# Editing an antibody against a Clavispora lusitaniae ABM domain protein

The starting design was an antibody Fv, its heavy (VH) and light (VL) variable domains set against an ABM domain-containing protein from Clavispora lusitaniae. All structures and changes in binding here came from computation, not measurement.

Target: MPPFTPYYAVVFVSKMNDLSDEDAKEYEELATRMSDLATTQSGYLGVDSVRDESKKGITVSYWADLDSIRHWKLNSDHTMARNQRARFYSYCSTKITKVERAYDFSN

Starting design, numbered sequentially along each chain: VH: EVQLLESGGGLVQPGGSLRLSCAASGFTYIVILMMWVRQAPGKGLEWVSGILVFTGKTVYADSVKGRFTISRDNSKNTLYLQMNSLRAEDTAVYYCAYNVYDKEKKDNIEIWGQGTMVTVSS VL: DIQMTQSPSTLSASVGDRVTITCRASQSVYDVLAWYQQKPGKAPKLLIYKASNLESGVPSRFSGSGSGTEFTLTISSLQPDDFATYYCQQLLLPRTFGQGTKVEIK

A model of the two together, with the target as the first chain:
Amino acid sequence: MPPFTPYYAVVFVSKMNDLSDEDAKEYEELATRMSDLATTQSGYLGVDSVRDESKKGITVSYWADLDSIRHWKLNSDHTMARNQRARFYSYCSTKITKVERAYDFSN
Amino acid sequence: EVQLLESGGGLVQPGGSLRLSCAASGFTYIVILMMWVRQAPGKGLEWVSGILVFTGKTVYADSVKGRFTISRDNSKNTLYLQMNSLRAEDTAVYYCAYNVYDKEKKDNIEIWGQGTMVTVSS
Amino acid sequence: DIQMTQSPSTLSASVGDRVTITCRASQSVYDVLAWYQQKPGKAPKLLIYKASNLESGVPSRFSGSGSGTEFTLTISSLQPDDFATYYCQQLLLPRTFGQGTKVEIK
């Protein structure tokens, strides 16, 4: 059996503002662009994301190492998304975690 | 050290089916994307399909959607391509390729197999 | 699907020549573009990733440039081992290749 290789999870929790139609459209475009760029970053593994009717969202992105996360934060398109936080979110938090063990089930 | 070996190629009639396999050996990397690429005789490379290992998401080129199904063994780094409703234009060498994360390089690398020939002819 | 257009389709050159191959995308692919070399009967070999990064073990006479929709592969001084077919590939999903450029000896 191969040994478990630790990886990292970035947990982003947010609450969205009530957005105008214009802001909602711009947010969707920015989120799509950010998602496309993240999938091409060195060390990107994947993402899980949900948002409920109360506009609370949780996004967990998975990365091979801390350097991959740091490099992503420094990219220009990531900075653009950060500069617009208060426009789109009333609350957000980011936690960088190390995954020491993982267990999966699927049919 | 790390090798990918395709199998399952051969001669098949139009409308037929064939299942390709890709076995990995000597494998110690984190696999990000498993994919199939084909090349018709005398022609260029065509990306066919891929599967993102972490999420299980599959992606297909328009030319094969609805006819080909990519899958993998959930317990091993083995990749499959089920090819149905084969046409003459599907005749090609089929390569498997893996995009993997190399911890020493701290970057992704690609590993390619040697290819398996599929001929669709009456 | 994002279309990739390579030029030229065929290029005749002598050893020592500077060779330039271009690749154009139908929409921005940022810097997410790779260049491959392929010799007859062999699998493609990755040369350049993320538009300009040289893959380990690839000679320094190869270089890549560009971003967005326009990309260039340059061989600064062509060597006998460099006669091959070259492909660009954009790496967003689904990935797509350019049609290839065959570099032939003149």

In CDR-H2, VH F54 lay against target strand residues Y7, L45 and Y62. In CDR-H3, VH Y101 covered target G43, A64 and D65, while VH K106 and D107 hydrogen-bonded to target S42. CDR-L1 met a target helix, with VL Y30 at R33 and L37, and VL V32 at T40. Each design was made from the best so far, the baseline.

## 1. VH Y101L

With VH Y101L, the binder was predicted to underperform the baseline. Tyrosine had rested on target G43, A64 and D65 and hydrogen-bonded to D65. Leucine, shorter and without a hydroxyl, kept only G43, and VH D107 lost its bond to target S42.

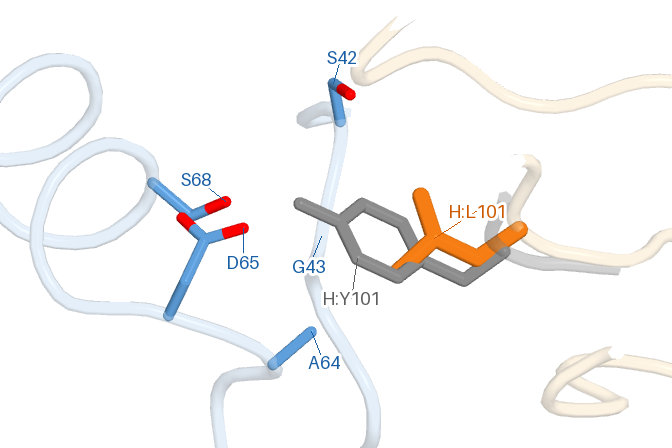
VH Y101L near target G43, A64 and D65, with the old side chain gray, the new one orange and the target blue. Only one of the repeated predictions is pictured each time, with dashes for its possible hydrogen bonds; the text goes by what most predictions agree on, which may be fewer bonds.

## 2. VH I32Y/Y101Q

What VH I32Y/Y101Q produced was far weaker predicted binding. VH I32 had grazed target Y44 and L45, but the edited complex was too uncertain to read new contacts from. Crowding at VH 32 or losing the ring at VH 101 could each have contributed.

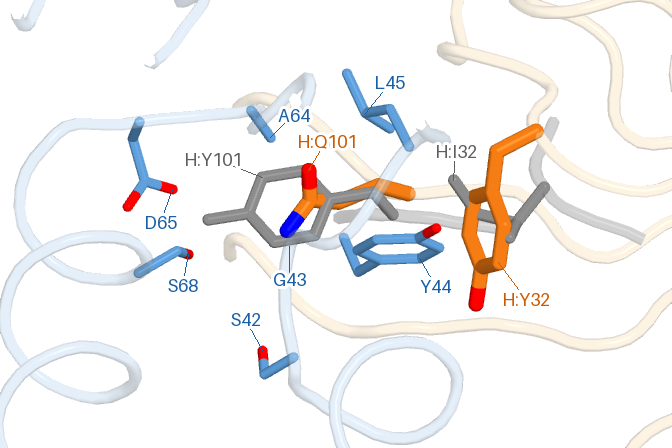
VH I32Y/Y101Q with target S42 to L45, A64 and D65.

## 3. VH K106H

The VH K106H variant, modelled with the target, seemed no different as a binder. Lysine had made a salt bridge to target D67 and a backbone hydrogen bond to S42; histidine only brushed that area. Perhaps solvent competed for these polar groups, leaving the bonds worth little.

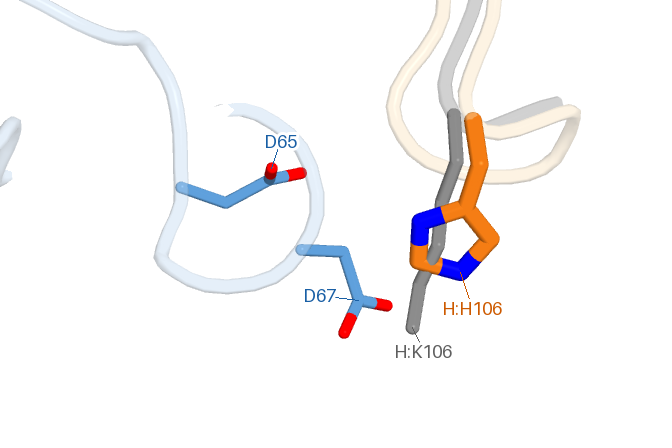
VH K106H beside target D65 and D67.

## 4. VL K50R

With VL K50R engineered in, the target was expected to find an essentially unchanged partner. This CDR-L2 lysine had no consistent contact, and arginine merely skimmed target T40 and S42. Neither offered its charge an acidic partner.

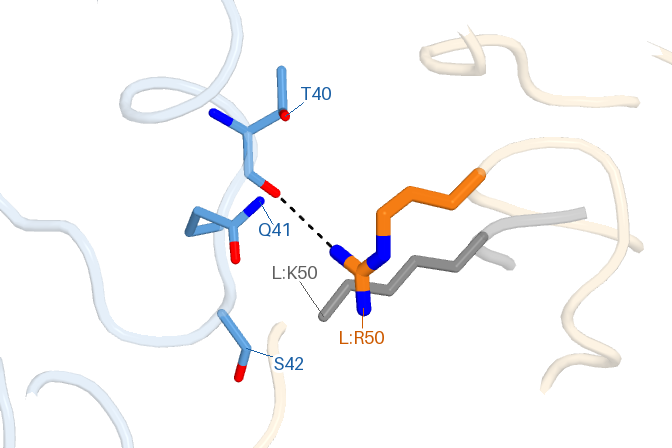
VL K50R near target T40, Q41 and S42.

## 5. VH Y29F/L52W

On this prediction, VH Y29F/L52W made binding stronger. In CDR-H2, VH L52 had made no lasting contact, whereas the broad tryptophan ring reached target T39 and Y44, where the helix runs into a loop. VH 29, in CDR-H1, had no stable contact either way. Tryptophan was the likelier contributor, though neither edit was tried alone. Both entered the baseline.

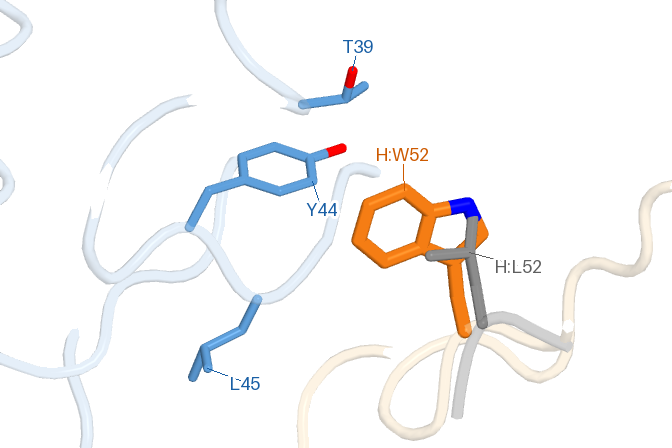
VH L52W with target T39, Y44 and L45.

## 6. VH T55A

With VH T55A in place, the modelled target was engaged less well than by the baseline. This CDR-H2 threonine had sat against target G46, a strand residue with no side chain. Alanine only grazed target V47 and D48, and VH W52 lost target Y44. Threonine probably filled the shallow space and supported its neighbor.

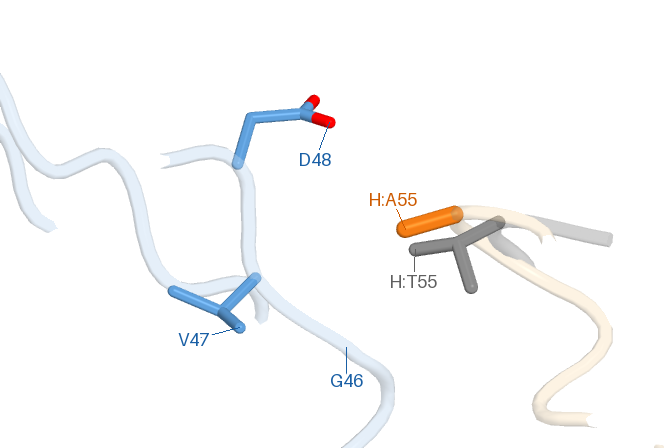
VH T55A beside target G46, V47 and D48.

## 7. VH Y101L

Assessed on the baseline carrying VH Y29F/L52W, VH Y101L was predicted to perform about like that baseline. Leucine hardly reached target G43 and A64, and the hydrogen bonds from VH 101, D107 and N108 disappeared. However, VH T55 gained target V47 and Y62, and VL V32 gained target L37. These gains may have offset the loss: the cost seen in design 1 depended on context.

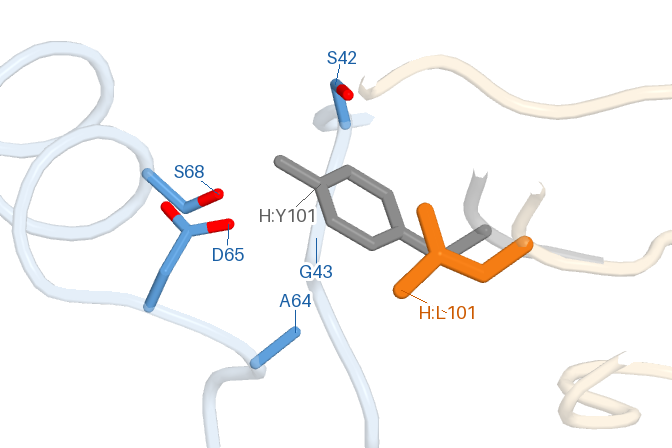
VH Y101L with target S42, G43, A64 and D65.

## 8. VH F54W

VH F54W left predicted binding essentially unaltered. Tryptophan kept phenylalanine's contacts with target Y7, L45 and Y62 and added G46. VL Y30 and V32 gained contacts on the helix, but VH W52, VH Y101 and VL L92 each lost ground. The larger ring apparently just redistributed the fit.

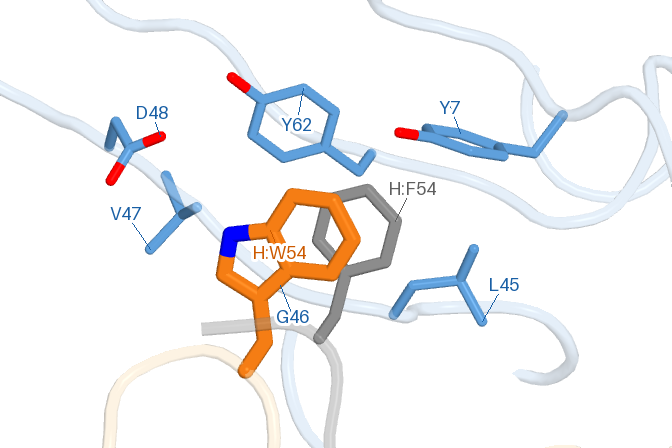
VH F54W among target Y7, L45, G46 and Y62.

## 9. VH W52I/Y101M

The VH W52I/Y101M variant appeared a much weaker binder in the model. Isoleucine scarcely reached target T39 and Y44, where tryptophan had rested. Methionine retained target G43 and A64 but not D65, and VH D107 and N108 lost their hydrogen bonds to target S42 and G43. With both aromatic rings removed together, neither edit could be singled out.

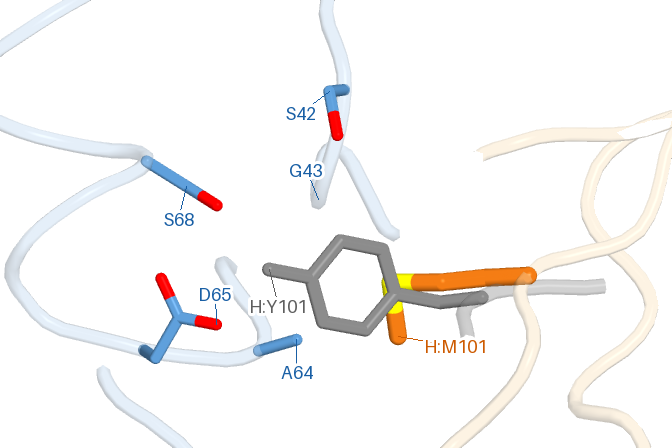
VH Y101M near target G43, A64 and D65.

## 10. VH F54I

Given VH F54I, the target was expected to find a tighter partner. Isoleucine met target Y7, L45 and Y62, just as phenylalanine had. Meanwhile VH I30 gained target L45, and VH W52 gained target L45 and G46. A compact aliphatic side chain may have suited this hydrophobic patch better than a rigid ring. This became the baseline.

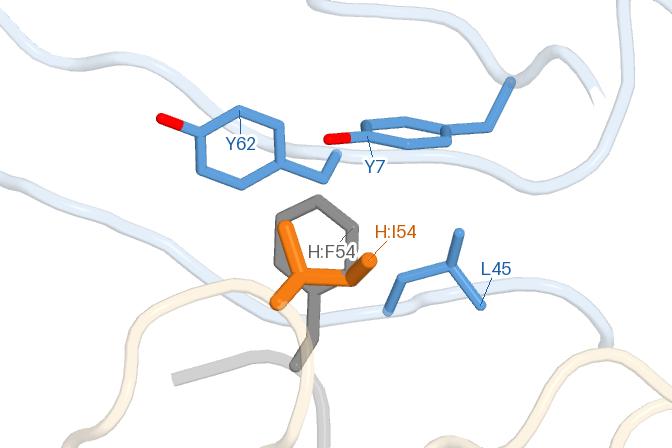
VH F54I against target Y7, L45 and Y62.

## 11. VL Y30A

By this prediction, VL Y30A weakened binding. Tyrosine had stretched along target R33, D36 and L37, hydrogen-bonding to D36. Alanine held none of these, and VH W52 lost target G46. The helix seemed to reward a side chain with reach, though the ring's contribution could not be separated from the hydroxyl's.

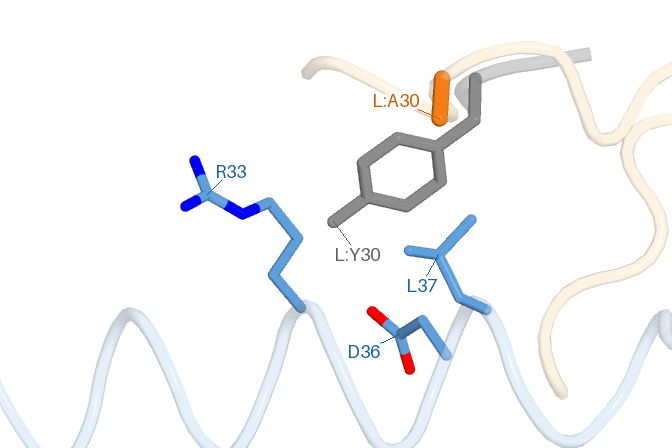
VL Y30A beside target R33, D36 and L37.

## 12. VH N108R

With VH N108R in place, the modelled target was engaged about as well as by the baseline. This CDR-H3 asparagine had hydrogen-bonded to the backbone of target G43. Arginine instead bonded to the backbone of target T39, Q41, S42 and Y44 and leaned on S42. Desolvating and ordering a long, charged side chain may have cancelled the gain.

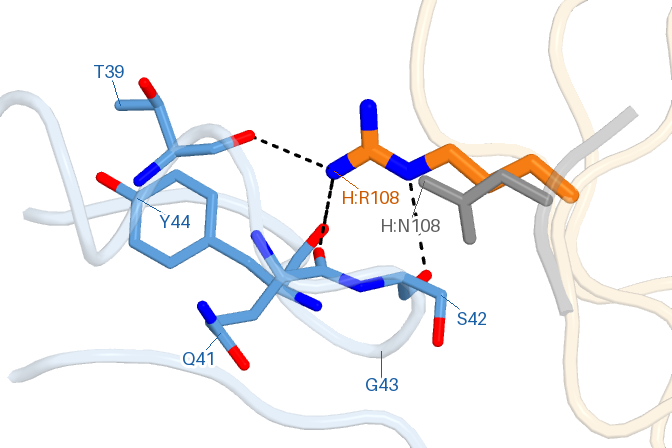
VH N108R with target T39 and Q41 to Y44.

## 13. VH Y101P

Assessed next, VH Y101P was predicted to fall far below the baseline. Proline kept none of tyrosine's hold on target G43, A64 and D65. VH K106 lost its salt bridge to target D67, although VH I30 gained target Y7. Beyond removing the aromatic ring and hydroxyl, proline restricts the backbone and may have distorted CDR-H3.

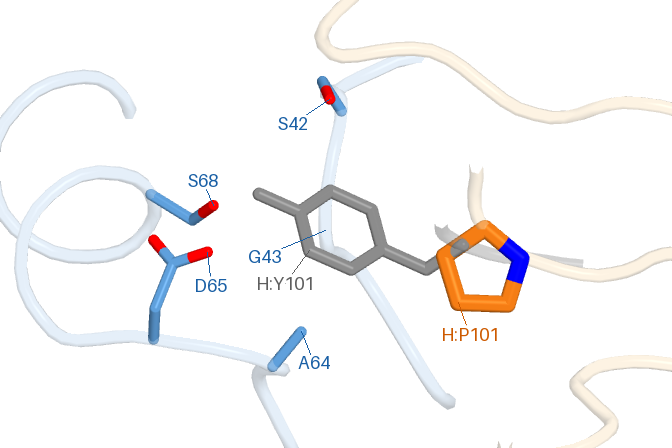
VH Y101P near target G43, A64 and D65.

## 14. VH I54L

What VH I54L produced was much the same predicted binding. Leucine kept target Y7, L45 and Y62, so isoleucine's particular branching appeared unnecessary. VH W52 lost target L45 and G46, and VH T55 lost target V47, without evident cost. That cautioned against crediting design 10 to neighboring contacts alone.

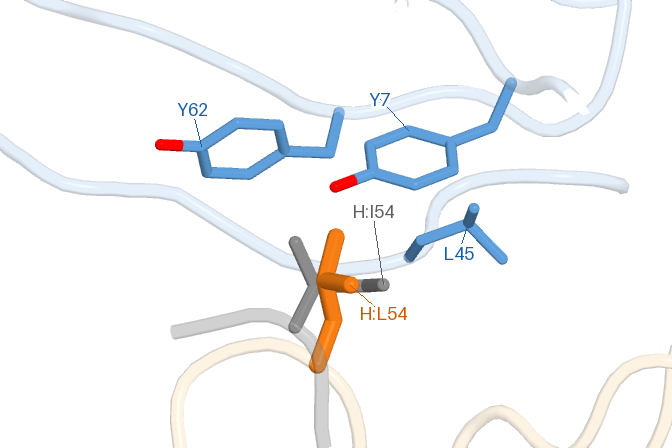
VH I54L against target Y7, L45 and Y62.

## 15. VL V32L

The VL V32L variant, modelled in the complex, seemed a stronger binder. Leucine rested on target T40 as valine had, and VL L91 in CDR-L3 now joined it. The extra carbon plausibly completed a snug nonpolar cluster around the threonine. The edit was kept.

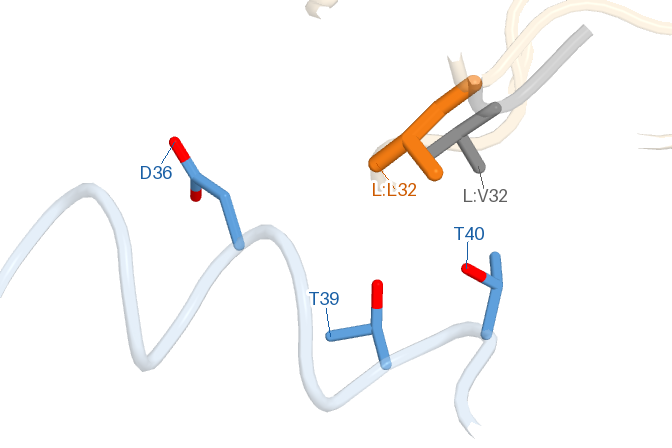
VL V32L near target D36, T39 and T40.

## The resulting antibody

Design 15 was the best overall, combining VH Y29F/L52W/F54I with VL V32L. Its predicted binding was far better than the starting design's, and its interface was modelled with confidence.

Final design: VH: EVQLLESGGGLVQPGGSLRLSCAASGFTFIVILMMWVRQAPGKGLEWVSGIWVITGKTVYADSVKGRFTISRDNSKNTLYLQMNSLRAEDTAVYYCAYNVYDKEKKDNIEIWGQGTMVTVSS VL: DIQMTQSPSTLSASVGDRVTITCRASQSVYDLLAWYQQKPGKAPKLLIYKASNLESGVPSRFSGSGSGTEFTLTISSLQPDDFATYYCQQLLLPRTFGQGTKVEIK

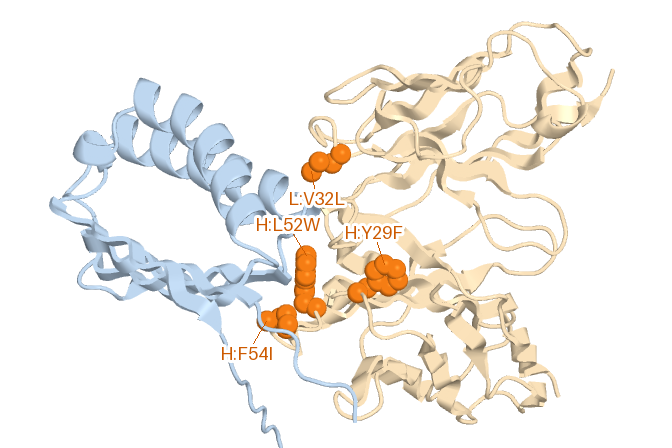
The final complex, with the target pale blue, the binder pale orange and side chains that differ from the start as orange spheres.

## What this target wants

The predictions favored well-fitted hydrophobic side chains. In CDR-H2, that meant isoleucine or leucine at VH 54 against target Y7, L45 and Y62, and threonine at VH 55 over target G46. Tryptophan at VH 52, spanning target T39 and Y44 to G46, also looked useful, though it was never changed alone. Along the helix, they favored tyrosine at VL 30, bonded to target D36, and leucine at VL 32 against target T40.

Tyrosine remained the safest choice at VH 101, where it could cover target G43 and A64 and hydrogen-bond to D65. Leucine was tolerated there in only one background.

The predictions argued against proline at VH 101, alanine at VH 55 or VL 30, and the pairs VH I32Y/Y101Q and W52I/Y101M. A larger ring at VH 54 and polar swaps at VH 106, VH 108 and VL 50 offered no expected advantage, even where they added hydrogen bonds.